Q: The target is a stress-response A/B barrel domain-containing protein: MAARGITRVTLFKVPKEGDQKTFLDFYGKMKSKALKDGKPYILSVEAGLPFEDKRAQGYTVSVITKFASKADFDYYDTECAAHAELKEFAKTAHEGVMMVFFENALA

The starting design is a 92-residue minibinder: SIPRLLRQLRRLQRRIARVVRQQARHERRNAGNNSGAVERRAAQLRRRLAELEKQGADVALEIIALAERAGGRGGQRLVRRVQKVLIYLLPL

Structure prediction before any mutation:
Amino acid sequence: MAARGITRVTLFKVPKEGDQKTFLDFYGKMKSKALKDGKPYILSVEAGLPFEDKRAQGYTVSVITKFASKADFDYYDTECAAHAELKEFAKTAHEGVMMVFFENALA
Amino acid sequence: SIPRLLRQLRRLQRRIARVVRQQARHERRNAGNNSGAVERRAAQLRRRLAELEKQGADVALEIIALAERAGGRGGQRLVRRVQKVLIYLLPL
């Protein structure tokens, strides 16, 4: 049985537009820069700036990242150098984050 | 209890600060050196930092839950203070 894929949804409250662009730059490079055992392991990265809408509740950066397995998700969370670089920038740039991860229940 | 959890959070913050200093020292001492040993140590430190940040976030969330239950102006002030710490600790 193949491992189940993991979808990660991350939303950030990033007040400065320049920082929002920097977030997108990090995520635009993430699929190619993130390596596990020297190989790219992230299946996909989509990121964007939410349209203005009261239901967005102040979130200004949205990201969907997909992994082939829980192990790859855990690696992204704890060991990935490319993700660590983003985390260092993000700590001073965001004022809030929401993150959920799940297996696609419809597949 | 909240006092115990606050002491635990402070200990975790000190340990995090120590790992951050270790990362900075490792980078300075090995600037330009991309050997496997240097990279393995860097990954080890990243892993340790992530573990401590997760533990800190878990403790911070527990403090927030207890402070919200206690309520009042004191509870609200504590929630706001710990939320600022939590933002710094959350995995991204």

How does it sit on the target?

A: The predictions give it no reliable placement. Every structure and binding outcome here is computed, and none is measured. Each design is compared with the reference, the best one so far, beginning with this sequence.

Q: What is the net effect on binding of L92→Y, at the binder's C-terminus?

A: A predicted net loss. Neither leucine nor tyrosine gives a trustworthy pose, so contacts cannot explain the difference. L92 stays.

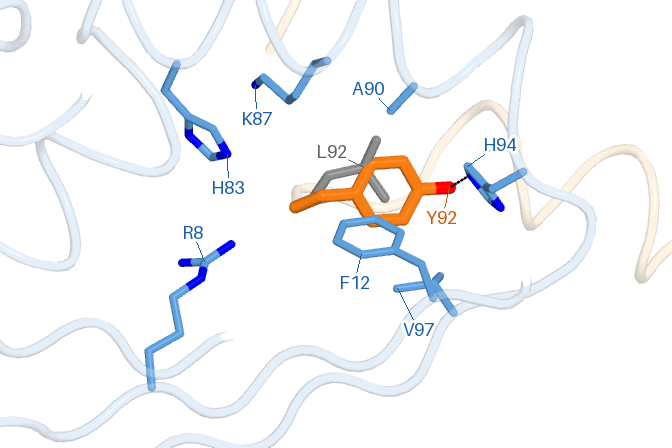
L92→Y, with the old side chain gray, the new one orange, and target residues including R8, F12 and V97 blue. These views use one predicted model apiece and draw its polar contacts as dashes; a bond that most other predictions lack is treated as absent in the text.

Q: Does I87→N, in the binder's third helix, enhance binding?

A: Yes, it is predicted to, and this becomes the reference. The binder now has a defined pose, with N87 resting against target H94, making a backbone hydrogen bond to it, and bonding to the backbone of target E95. An amide can pair with exposed backbone groups of a strand, as isoleucine's side chain cannot, which may help fix the binder in place.

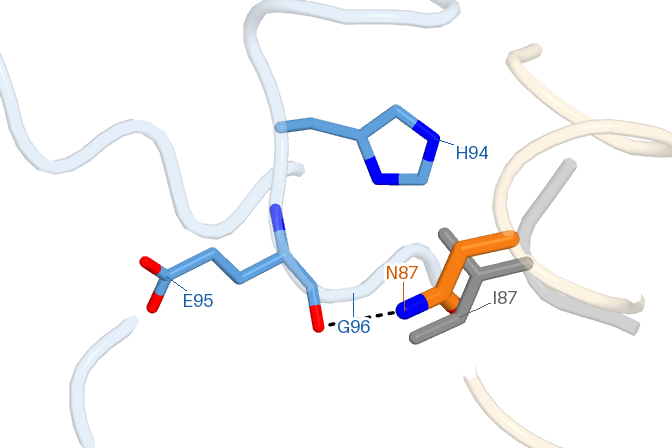
I87→N beside target H94, E95 and G96.

Q: Weaker or stronger: the binder with P91→A, in its terminal loop?

A: Much stronger, by prediction, and the mutation is kept. Proline only grazes target K87, whereas alanine nestles against K87, A90 and K91 on a target helix. Removing the ring probably frees the backbone and lets the small methyl group sit close.

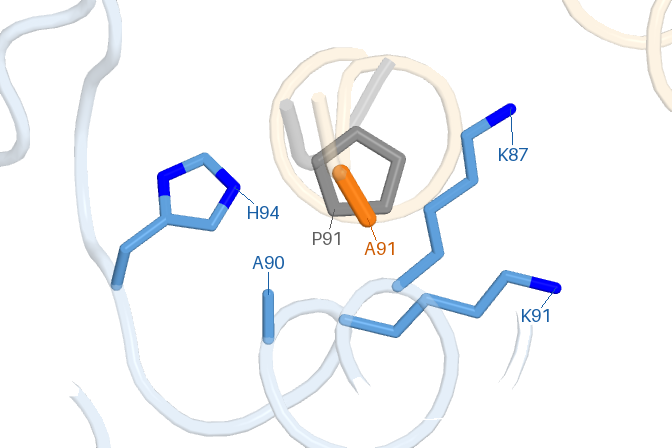
P91→A with target K87, A90, K91 and H94.

Q: Does A43→R, in the second helix, make the design bind more tightly than the reference?

A: Yes, more tightly in the model, so R43 is carried forward. Alanine hardly reaches target E79. The long, positively charged arginine lies against that glutamate and forms a salt bridge with it.

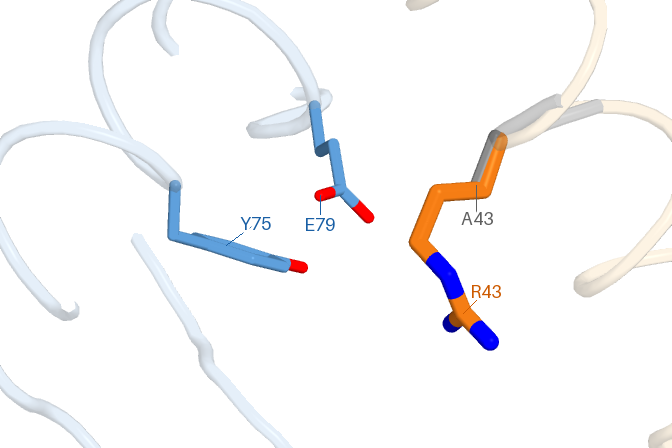
A43→R near target Y75 and E79.

Q: Does binding improve with L90→V, in the terminal loop?

A: No, predicted binding declines, and L90 stays. Both residues contact target V97, and valine adds a backbone hydrogen bond to target H94, so the contacts do not account for the loss.

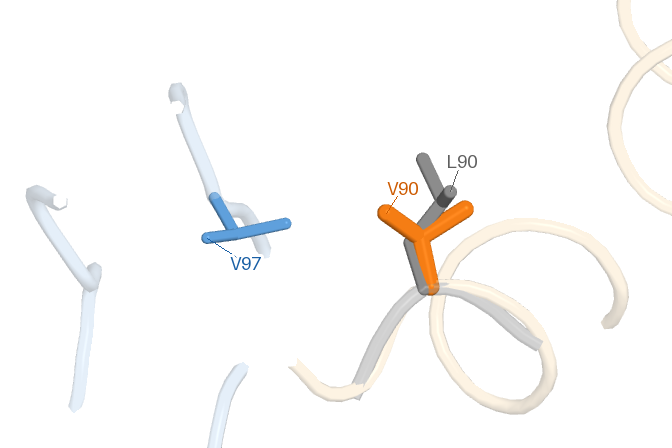
L90→V beside target V97.

Q: What is the net effect of V20→E, in the first helix?

A: Essentially none is predicted, and the reference stands. Valine has no lasting target contact, while glutamate forms a salt bridge with target K91. The attraction may only repay the cost of drawing both charges away from water.

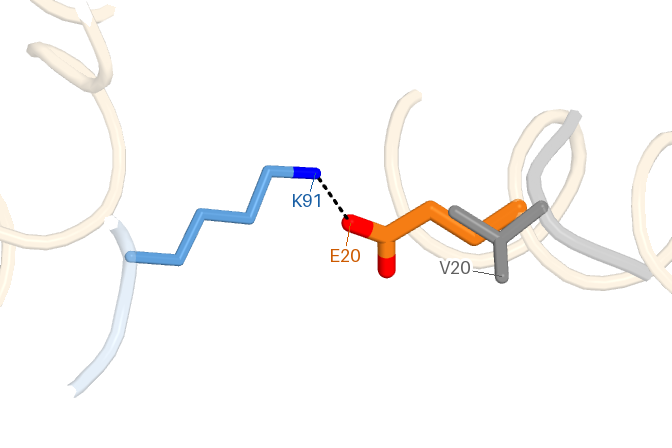
V20→E with target K91.

Q: Does A91→W enhance binding?

A: No, it sharply reduces predicted binding. Tryptophan packs against target D77 and K87 and hydrogen-bonds to D77, but gives up alanine's contacts with target A90 and K91. Binder L92 also picks up target F12, suggesting that the bulky ring displaces the loop.

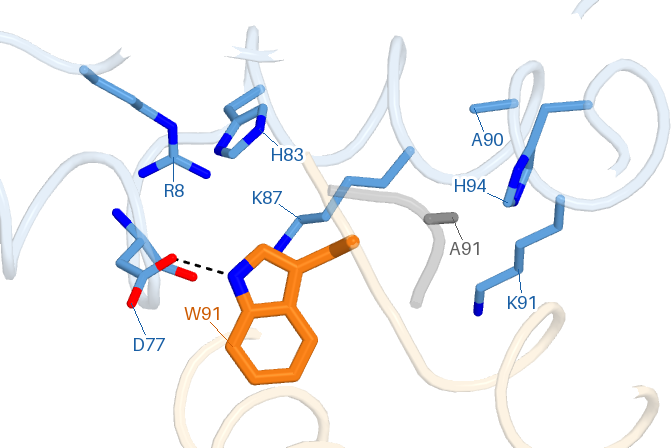
A91→W among target residues including D77, K87, A90 and K91.

Q: Weaker or stronger: R43→V + R47→K + Y88→N, across the second and third helices?

A: Much weaker, as modelled. V43 and K47 still touch target E79, but both arginine salt bridges to it disappear, although K47 makes a backbone hydrogen bond with target T78. N88 only brushes target K91, where tyrosine packs, and binder A91 loses target A90. Lost charge pairing and packing could both matter, and no single mutation can be blamed.

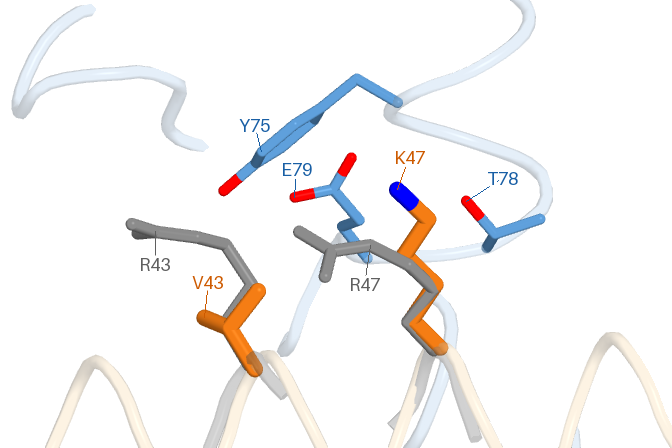
R43→V + R47→K with target Y75, T78 and E79.

Q: Does the R46→P + R47→E + A91→S design bind more tightly?

A: No, far less tightly by prediction, with no dependable pose left. In the reference, R46 contacts target E79, A81 and A84, R47 pairs with E79, and A91 sits against the target helix. Proline may disrupt the binder's second helix and glutamate may repel E79, but the three effects cannot be separated.

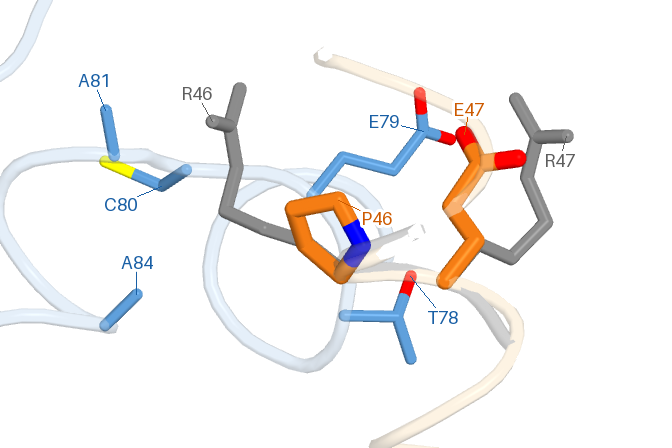
R46→P + R47→E, laid onto the reference pose, with target T78, E79, C80, A81 and A84.

Q: Compared with the reference, does L92→F improve binding?

A: No, computed binding declines. Phenylalanine meets the same target strand residues as leucine, V97 and M99, so the contacts leave this unexplained. With tyrosine also losing, an aromatic ring may suit this position poorly.

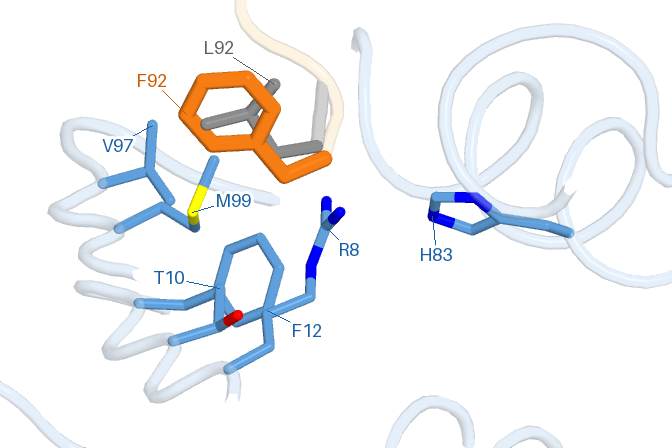
L92→F with target residues including F12, V97 and M99.

Q: What is the net effect of A91→V?

A: A net loss in predicted binding. Valine keeps target K87 and K91 but loses A90. Even a small branched side chain seems to prevent the close fit that alanine allows.

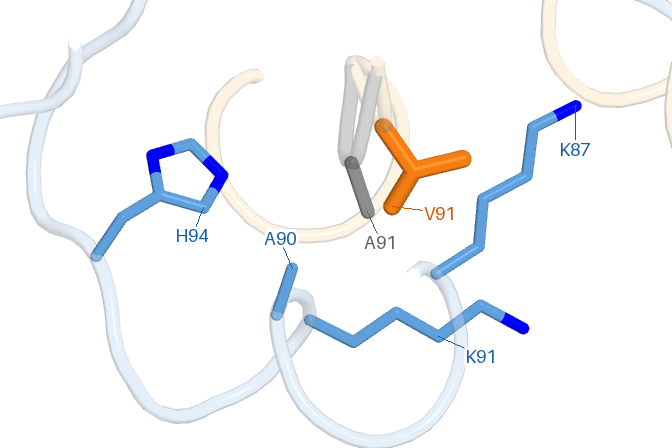
A91→V beside target K87, A90, K91 and H94.

Q: Does I16→V + L61→M + L92→N enhance binding?

A: No, predicted binding is about the same, and none is kept. Binder positions 16 and 61, in the first and second helices, have no stable target contact before or after. Unlike leucine, N92 misses target M99, but it retains V97, touches F12 and hydrogen-bonds with R8 and H83. Those bonds may offset the lost packing, which includes binder A91 against target A90.

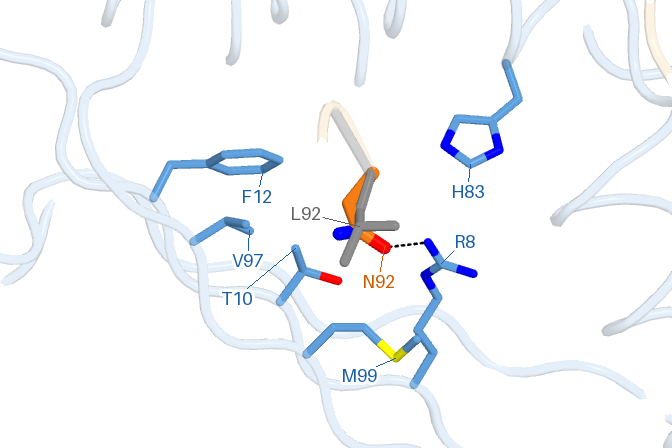
L92→N with target residues including R8, F12, H83 and V97.

Q: Weaker or stronger: G36→R, in the second helix?

A: Neither, in the predictions, so G36 stays. Glycine and arginine both lack a steady contact, leaving the added charge without a target partner.

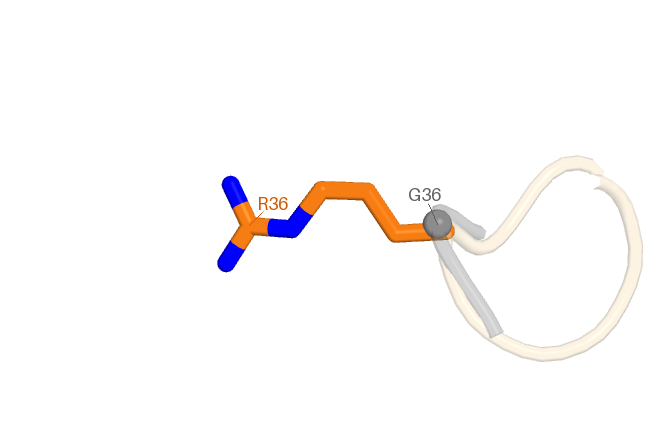
G36→R, with no target residue close enough to draw.

Q: Does R46→Y make the binder hold more tightly?

A: No, much less tightly, as computed. Arginine hydrogen-bonds to the backbone of target E79 and lies along E79, A81 and A84, while tyrosine keeps only A84. Binder R43 also loses its salt bridge to E79, so R46 appears to support its neighbour too.

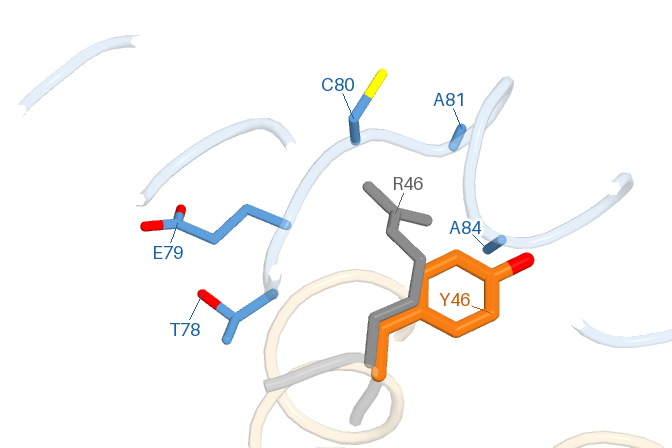
R46→Y near target residues including E79, A81 and A84.

Q: Does binding improve with K54→R + V85→T + L90→A?

A: Yes, predicted binding improves, and all three enter the reference. Binder positions 54 and 85, in the second and third helices, make no persistent target contact either way. Alanine at 90 only skims target H94 and V97, where leucine packs against V97. The contacts do not explain the gain, and no one mutation can take the credit.

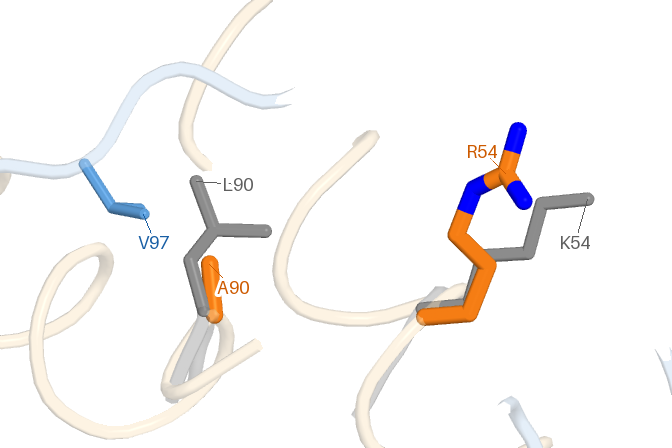
L90→A + K54→R, with target V97.

Q: What is the net effect of V20→E + A50→S + R69→Q?

A: No appreciable effect is predicted, and the reference is unchanged. E20 again pairs with target K91. S50, in the second helix, keeps alanine's contact with target T78 and adds a hydrogen bond to its backbone, while position 69 remains without a steady contact. Binder R54 also gains a salt bridge to target D77. These polar bonds may do little more than replace bonds to water.

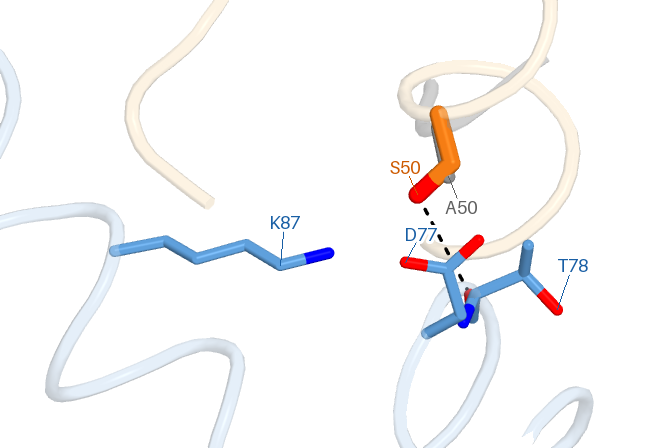
A50→S with target D77, T78 and K87.

Q: Does A91→Q enhance binding?

A: No, it greatly reduces modelled binding. Glutamine trades alanine's fit against target K87, A90 and K91 for glancing contacts with D77 and K87. Binder L92 loses target M99 and gains F12, K87 and A90, again suggesting that a larger residue shifts the loop.

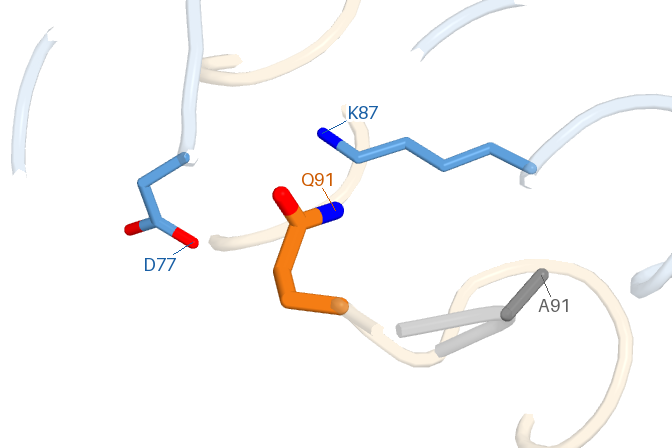
A91→Q, with the old binder laid onto the new pose, beside target D77 and K87.

Q: Which design is best overall?

A: The one carrying A43→R + K54→R + V85→T + I87→N + L90→A + P91→A. It has a confidently predicted interface and ranks far above the start: SIPRLLRQLRRLQRRIARVVRQQARHERRNAGNNSGAVERRARQLRRRLAELERQGADVALEIIALAERAGGRGGQRLVRRVQKTLNYLAAL

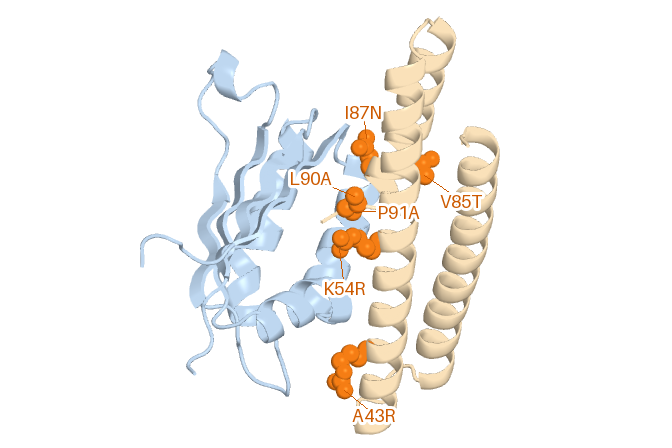
The final complex, with the target pale blue, the binder pale orange, and side chains that differ from the start as orange spheres.

Q: What does this target want from a binder?

A: The predictions favor two contact regions. On the binder's second helix, they favor arginines around target E79: R43 forms a salt bridge, R46 bonds to its backbone, and R47 lies against it. Nearby, binder A50 touches target T78 and binder E53 pairs with target K91.

Toward the binder's C-terminus, they favor asparagine at 87 for hydrogen bonds to target H94 and E95, with Y88 against target K91. Position 91 does best as a small alanine against target K87, A90 and K91, and leucine at 92 covers the hydrophobic V97 and M99 of the target.

They disfavor proline or larger side chains at binder position 91, aromatic rings at 92, and replacing the arginine cluster. Extra salt bridges or hydrogen bonds alone do not guarantee better predicted binding.